# Swapping side chains on a nanobody against a cold shock domain

Our target is a cold shock domain-containing protein from the Terrabacteria group: MAAAIDDGKITKIKGSDRQTGTVLWYSSARGFGFITSQSGPDVFVHRRAIVDGSILQEGQIVDYVEVAGQKGPQADEVRVRTP

Our starting nanobody, numbered sequentially along its chain, is: QVQLVESGGGLVQAGDSLRLSCAASGRTSSVDAYAWFRQAPGKEREFVAAINLRARFTYYADSVRGRFTISKDNAKNTVNLRMNSLKSEDTAIYYCAAVDKRNYEKMDEPEGYDYWGQGTQVTVSS

This is the structural model for those sequences.
Amino acid sequence: MAAAIDDGKITKIKGSDRQTGTVLWYSSARGFGFITSQSGPDVFVHRRAIVDGSILQEGQIVDYVEVAGQKGPQADEVRVRTP
Amino acid sequence: QVQLVESGGGLVQAGDSLRLSCAASGRTSSVDAYAWFRQAPGKEREFVAAINLRARFTYYADSVRGRFTISKDNAKNTVNLRMNSLKSEDTAIYYCAAVDKRNYEKMDEPEGYDYWGQGTQVTVSS
């Protein structure tokens, strides 16, 4: 298991706590968006964190790992959940 | 209701720095985001910077990225805009704005904000 260290000062917590959330908004043109967190602030998601090749759309259910960043929580290893 | 009062504007020279403050009062615990906009004479109001408290996220217009910094001082309940390397093109009235709901789709548009201050003038001479 590889950790992403010093990528914009984000400390990744590997494999321990995947969350399910809903895409609140995403812009493919801007390359980022926001998703819900189960118990905290909305979580920023950058295009590079979406690992299944998806283009996120409002209302989609995703799972992801929440990582701490200096500018707030961010999503990593984001995948769209299939029914 | 949220009331916003801007301060810190003035006359400075190109290359100078200036700090604007936006004092917020009223139901400020409900605010999701604050933003700064500016309006030069004869131009439309344009987005400068935003701080979203619900997502702990800051966002900047390309023209100010790297030069301006938005921040929130929770103790003083102020939203600050530090403006470095000022240019004559930065001359404008600067407005503080706020909204008490998610506004991600319009975070850089005036329609995304419901509360506005009266503005403070910044003039940058060469």
């Amino acid at each position: 298991m590889a950790a992403a260290i010093d990528d914009g000062k984000i400390t990744k917590i590997k494999g321990s706590d995947r969350q399910t959330g809903t895409v609140l908004w995403y812009s493919s043109a801007r390359g980022f968006g926001f998703i819900t967190s189960q118990s905290g602030p909305d979580v920023f998601v950058h295009r590079r964190a979406i690992v299944d090749g998806s283009i996120l759309q409002e209302g989609q259910i995703v799972d992801y790992v929440e990582v701490a960043g200096q500018k707030g929580p961010q999503a990593d290893e984001v995948r769209v959940r299939t029914p | 209701q949220v009331q916003l009062v801007e301060s810190g504007g003035g006359l400075v020279q190109a290359g100078d720095s200036l700090r604007l403050s936006c004092a917020a009062s009223g139901r400020t615990s409900s605010v999701d985001a604050y933003a700064w906009f500016r309006q030069a004479p004869g131009k439309e109001r344009e987005f400068v910077a935003a701080i979203n408290l619900r997502a702990r996220f800051t966002y900047y217009a390309d023209s100010v990225r790297g030069r301006f910094t938005i921040s929130k001082d929770n103790a003083k309940n102020t939203v600050n805009l530090r403006m470095n390397s000022l240019k004559s093109e930065d001359t404008a009235i600067y407005y503080c704005a706020a909204v008490d709901k998610r506004n991600y789709e319009k975070m850089d548009e005036p329609e995304g904000y419901d509360y506005w201050g009266q503005g403070t003038q910044v003039t940058v001479s060469s």

Every structure and outcome here is a computed prediction, untested by experiment.

## Isoleucine in place of Val31, leucine in place of Asp100, serine in place of Asp108

In the binder's CDR3 loop, Asp108 forms a salt bridge with the target's Arg30, while Asp100, like Val31 in CDR1, has no lasting contact. This candidate scores below the starting nanobody, which remains our parent sequence. Ser108 only grazes Arg30. Losing that charge pair may outweigh the polar contacts gained elsewhere, though three swaps share the result.

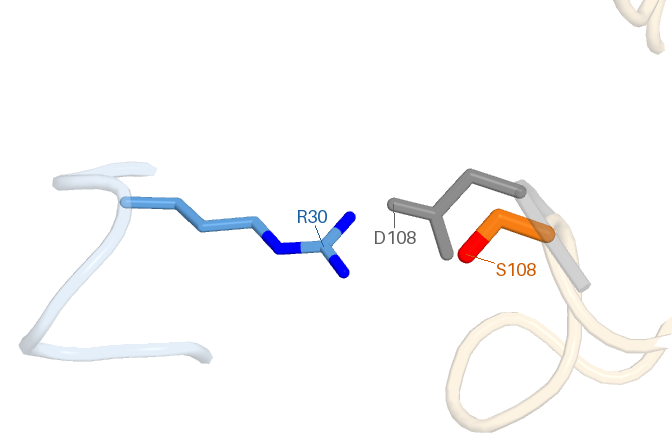
Serine (orange) in place of Asp108 (gray), with the target's Arg30 (blue). The close-ups each come from a single predicted structure, whose polar contacts are dashed; the text counts only contacts that most of the models share.

## Leucine in place of Asp100, phenylalanine in place of Met107, proline in place of Asp108

The same two aspartates change along with Met107, which rests against the target's Trp25 and Phe32. The candidate comes out far behind in the prediction, with no reliable placement on the target. Proline removes a charge and may also distort CDR3.

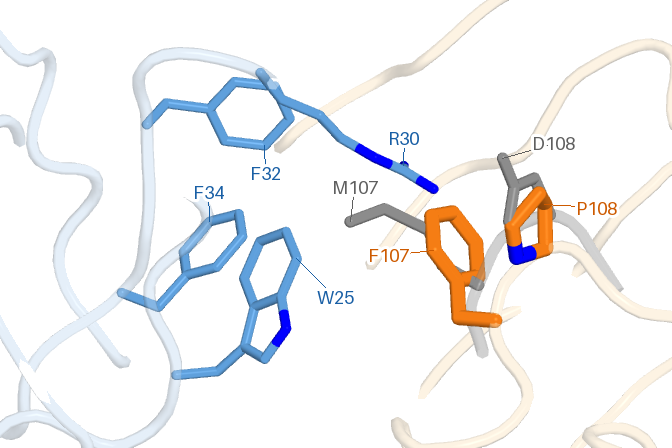
Phenylalanine and proline in place of Met107 and Asp108, overlaid on the parent pose with target Trp25, Arg30 and Phe32.

## Leucine in place of Ala55 and Phe57, serine in place of Tyr104

In CDR2, Ala55 touches the target's Phe34 and Asp42, and Phe57 its Phe32, Phe34 and Phe44. In CDR3, Tyr104 lies against target Leu24, Trp25 and Phe34 and hydrogen-bonds to Asp42. The modelled interaction gets much weaker and the pose becomes uncertain, plausibly because two rings leave an aromatic surface.

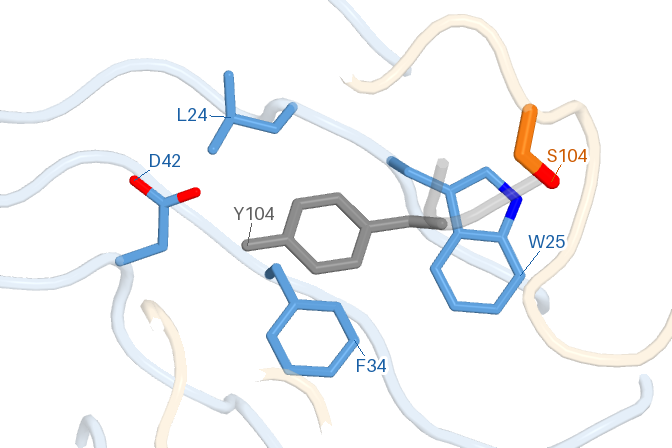
Serine in place of Tyr104, overlaid on the parent pose with target Leu24, Trp25, Phe34 and Asp42.

## Histidine in place of Arg54, valine in place of Phe57, tryptophan in place of Asp108

Arg54, in CDR2, shares a backbone hydrogen bond with the target's Asp42, while the other two meet its phenylalanines and Arg30. This candidate scores far below the parent sequence, without a dependable pose. Valine may be too short, but we cannot separate the swaps.

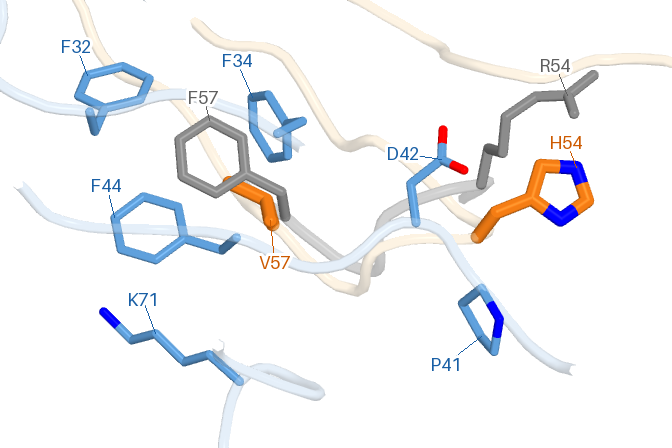
Histidine and valine in place of Arg54 and Phe57, overlaid on the parent pose with target Phe34, Asp42 and Phe44.

## Glutamate in place of Asp32

The binder's Asp32, in CDR1, has no steady partner on the target, and glutamate adds one methylene. The modelled interaction gets much weaker. No clear pose emerges, and the contacts do not explain why.

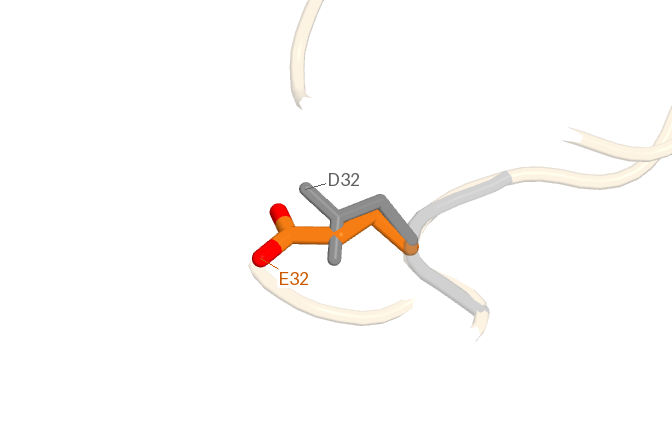
Glutamate in place of Asp32, overlaid on the parent pose with no target residue nearby.

## Valine in place of Tyr104

Now Tyr104, which joins the target's Trp25 patch to Asp42, changes alone. The candidate falls far behind in the prediction and cannot be placed reliably. Valine is hydrophobic too, but presumably cannot make up for the ring's reach and hydrogen bond.

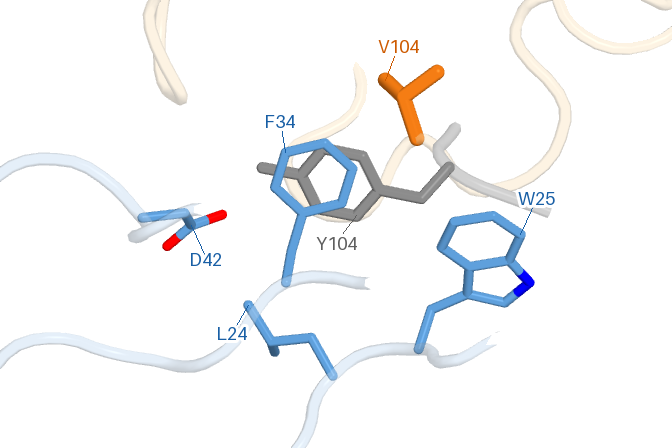
Valine in place of Tyr104, overlaid on the parent pose with target Trp25, Phe34 and Asp42.

## Tryptophan in place of Met107

Met107 lays a flexible chain against the target's Trp25 and Phe32. With tryptophan there, the candidate scores far below the parent sequence. Its pose is uncertain, perhaps because a rigid double ring cannot adapt as methionine does.

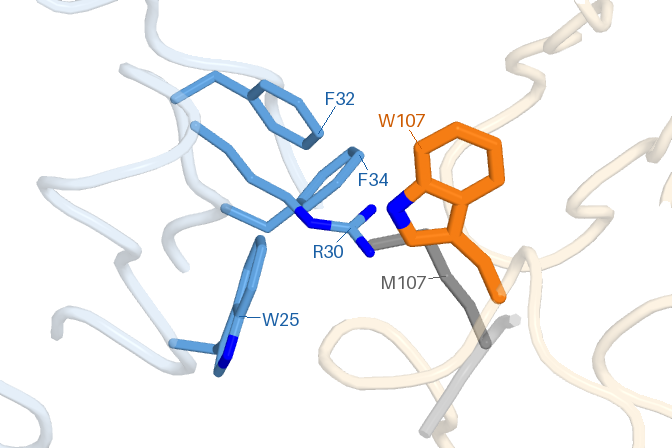
Tryptophan in place of Met107, with target Trp25, Arg30, Phe32 and Phe34.

## Glycine in place of Tyr104, methionine in place of Glu105, asparagine in place of Asp108

Tyr104 and Glu105 both touch the target's Trp25, and Asp108 pairs with its Arg30. The modelled interaction weakens sharply, leaving no trustworthy pose. Given the valine result, losing tyrosine could be enough.

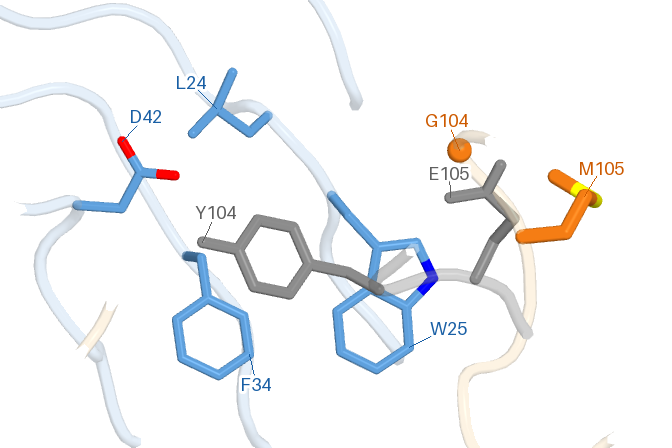
Glycine and methionine in place of Tyr104 and Glu105, overlaid on the parent pose with target Trp25 and Asp42.

## Glutamate in place of Asp32, phenylalanine in place of Met107, serine in place of Asp108

Asp32 has no regular contact, Met107 meets two target rings, and Asp108 holds the salt bridge. The prediction puts this candidate far behind, its placement unresolved. The glutamate has already hurt alone, so we learn little about the others.

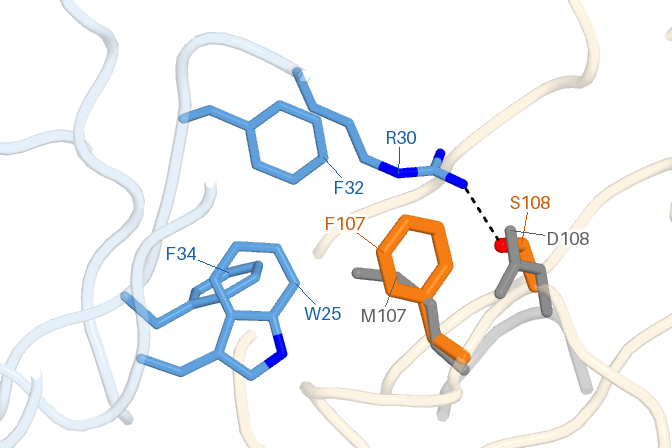
Phenylalanine and serine in place of Met107 and Asp108, with target Trp25, Arg30 and Phe32.

## Phenylalanine in place of Tyr59

Tyr59, in CDR2, leans on the target's Phe32, and this swap removes only its hydroxyl. The candidate comes out ahead in the prediction and becomes the parent sequence.

Phe59 itself has no steady contact in this model, so consider its neighbours. Arg56 gains a salt bridge with target Glu66, Phe57 meets target Lys71, and Thr58 bonds to that lysine backbone to backbone. Some packing is lost, including Phe57 against target Phe32. Removing the hydroxyl may let CDR2 settle differently.

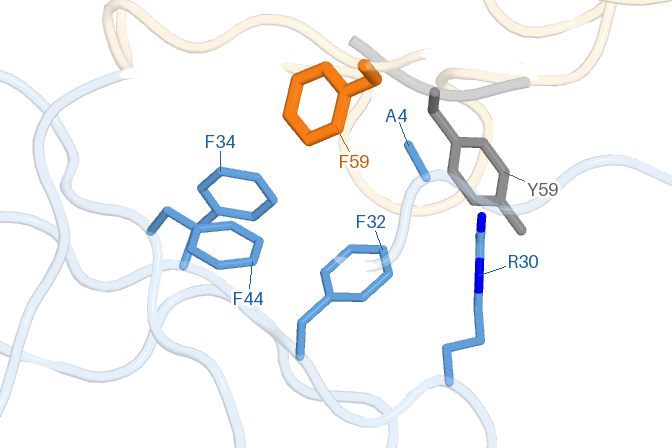
Phenylalanine in place of Tyr59, with target Phe32, Phe34 and Phe44.

## Methionine in place of Phe57

Phe57 now rests on the target's Phe44, Lys71 and Gly72. With methionine, the modelled interaction gets far weaker and the pose is unreliable. This surface seems to need a flat ring as well as hydrophobicity.

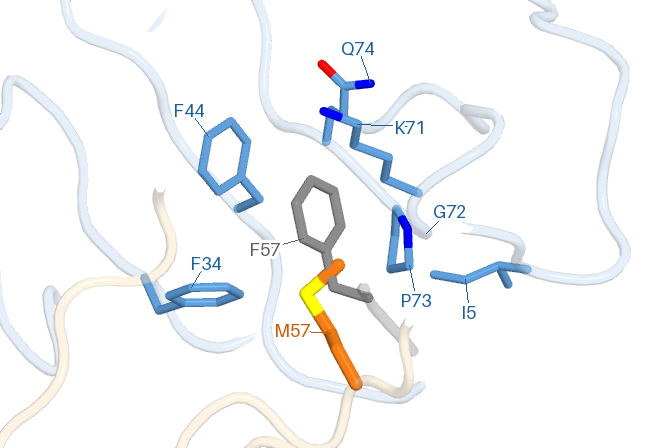
Methionine in place of Phe57, with target Phe44, Lys71 and Gly72.

## Glutamate in place of Asp32, serine in place of Ala33, glutamine in place of Asn52

None of these binder residues, two in CDR1 and one in CDR2, consistently touches the target. The candidate scores above the parent sequence, and we carry all three swaps forward.

The new residues make no steady contacts either, so contacts do not explain the gain. Remember that Glu32 alone was very costly earlier. Its effect may depend on its companions or on Phe59, perhaps through loop shape.

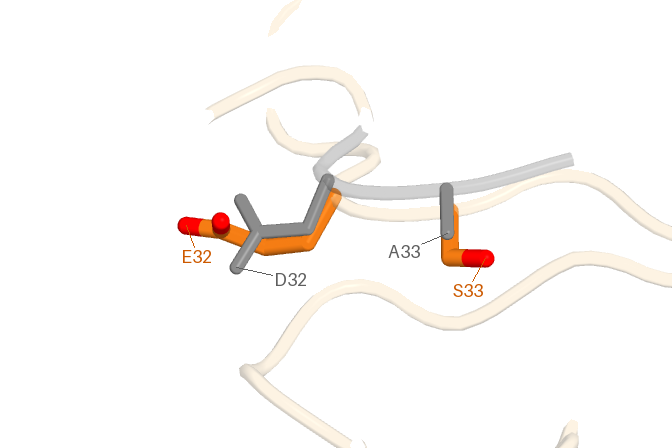
Glutamate and serine in place of Asp32 and Ala33, with no target residue nearby.

## Tryptophan in place of Met107, on the new parent sequence

Met107 now touches the target's Phe32 and Phe34. The candidate comes out behind in the prediction. Trp107 keeps target Phe32 and reaches Ile5 and Arg30, but leaves Phe34. Again, the bulkier side chain probably fits less well, despite its new partners.

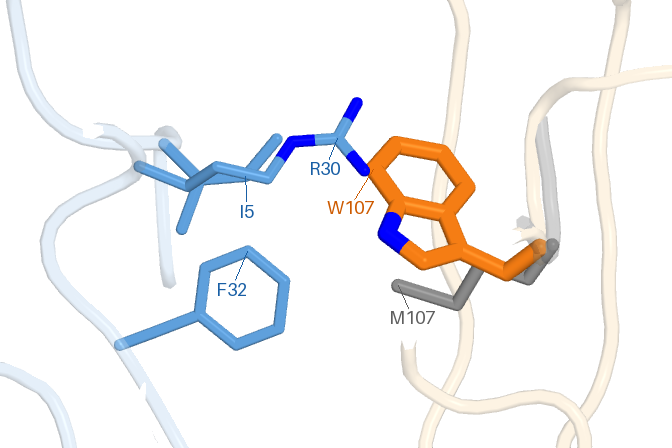
Tryptophan in place of Met107, with the old binder overlaid on the new pose beside target Ile5, Arg30 and Phe32.

## Lysine in place of Arg102 and Glu105, phenylalanine in place of Asp108

In CDR3, Arg102 touches the target's Leu24 and pairs with its Asp42, Glu105 meets its Trp25, and Asp108 its Arg30. This candidate scores far below the parent sequence.

Lys102 keeps the salt bridge but loses Leu24, Lys105 adds a bridge to target Glu58, and Phe108 lies against target Arg30 and Phe32 with no charge to offer. CDR2 also loses polar links to Asp42 and Glu66. Together, the losses seem to outweigh the gains.

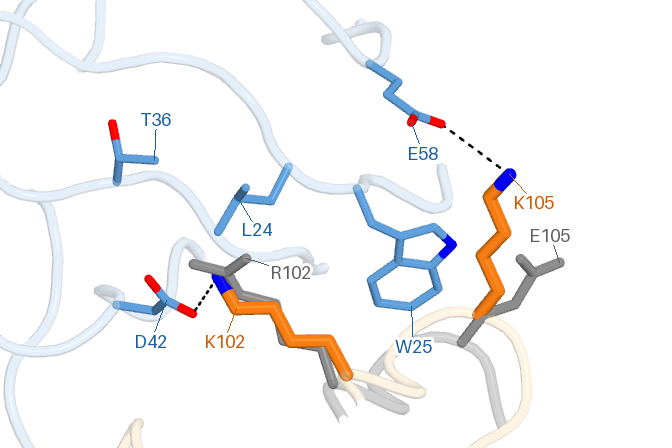
Lysines in place of Arg102 and Glu105, with target Leu24, Trp25, Asp42 and Glu58.

## Tryptophan in place of Tyr104

Tyr104 still sits among the target's Leu24, Trp25 and Phe34, bonded to Asp42. The modelled interaction gets much weaker, with no convincing pose. Smaller and larger replacements both lose, suggesting that the site suits tyrosine's particular size and hydroxyl.

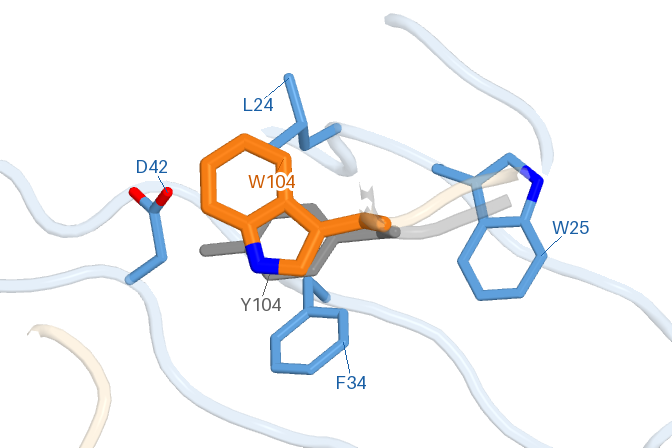
Tryptophan in place of Tyr104, with target Leu24, Trp25, Phe34 and Asp42.

## Tryptophan in place of Arg56

Arg56 touches the target's Pro41 and Pro73, hydrogen-bonds to its Asp42 backbone and pairs with its Glu66. The candidate lands far behind in the prediction. Trp56 keeps both prolines but neither polar link, and Thr58 loses its bond to target Lys71. Packing apparently cannot replace arginine's charge and hydrogen bonding.

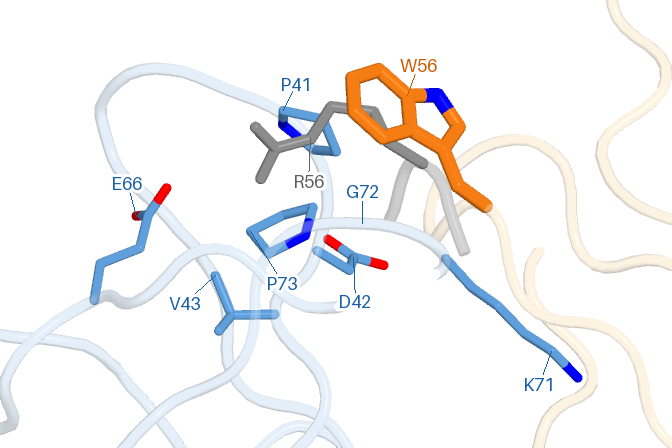
Tryptophan in place of Arg56, with target Pro41, Asp42, Glu66 and Pro73.

## Threonine in place of Arg54, histidine in place of Phe57, phenylalanine in place of Met107

Arg54 holds the target's Asp42, Phe57 spans its Phe44 and Lys71 through Pro73, and Met107 covers its Phe32 and Phe34. The candidate scores far below the parent sequence, its pose in doubt. Histidine may be too polar here, though any of the swaps could contribute.

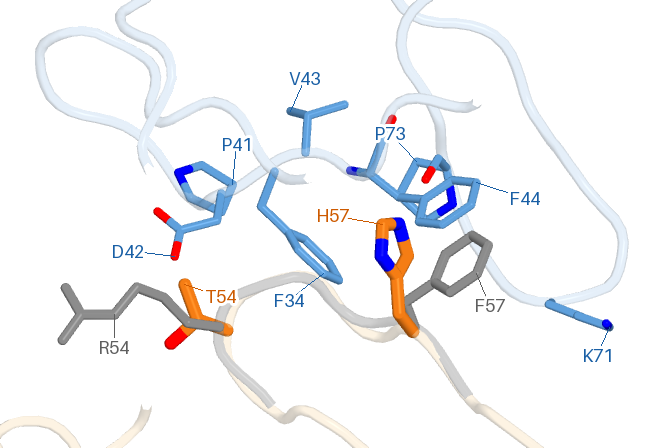
Threonine and histidine in place of Arg54 and Phe57, overlaid on the parent pose with target Asp42, Phe44 and Lys71.

## Lysine in place of Arg54, tyrosine in place of Arg56 and Phe57

These CDR2 residues engage the target's Asp42, Glu66 and Phe44 respectively, among others. The modelled interaction gets far weaker. Lys54 keeps the backbone bond, but Tyr56 retains only target Pro41, and Tyr57 lies on target Phe34 and Phe44. Thr58 loses its bond too, so releasing Glu66 and Lys71 is a likely cost.

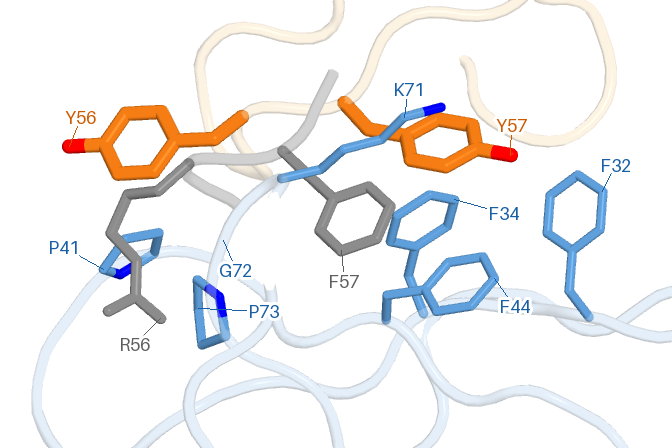
Tyrosines in place of Arg56 and Phe57, with target Phe34, Pro41, Phe44 and Lys71.

## The swaps carried forward

The best design has glutamate in place of Asp32, serine in place of Ala33, glutamine in place of Asn52 and phenylalanine in place of Tyr59: QVQLVESGGGLVQAGDSLRLSCAASGRTSSVESYAWFRQAPGKEREFVAAIQLRARFTFYADSVRGRFTISKDNAKNTVNLRMNSLKSEDTAIYYCAAVDKRNYEKMDEPEGYDYWGQGTQVTVSS

It scores far above the start, with a confidently predicted interface in which Phe59 now lies against the target's Phe32, Phe34 and Phe44.

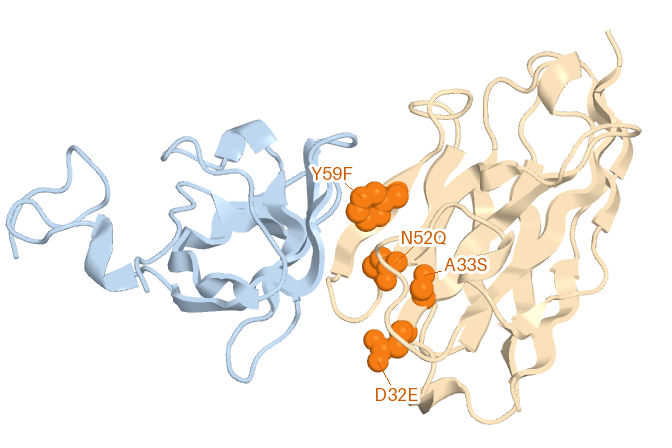
The final complex, with the target pale blue, the binder pale orange and the changed side chains as orange spheres.

So what does this target want? On its aromatic face, the predictions favor phenylalanine at binder positions 57 and 59, flexible methionine at 107, and tyrosine at 104, which both packs and hydrogen-bonds. Around that face they favor complementary charges: Arg56 for the target's Glu66 and, less certainly because neither changes alone, Arg102 for its Asp42 and Asp108 for its Arg30. Backbone bonds from binder positions 54 and 58 complete the modelled grip.

The predictions argue against resizing Tyr104, removing the ring at 57, or putting tryptophan at 56 or 107. And even away from the contacts, they favor judging each swap in the sequence where it will sit.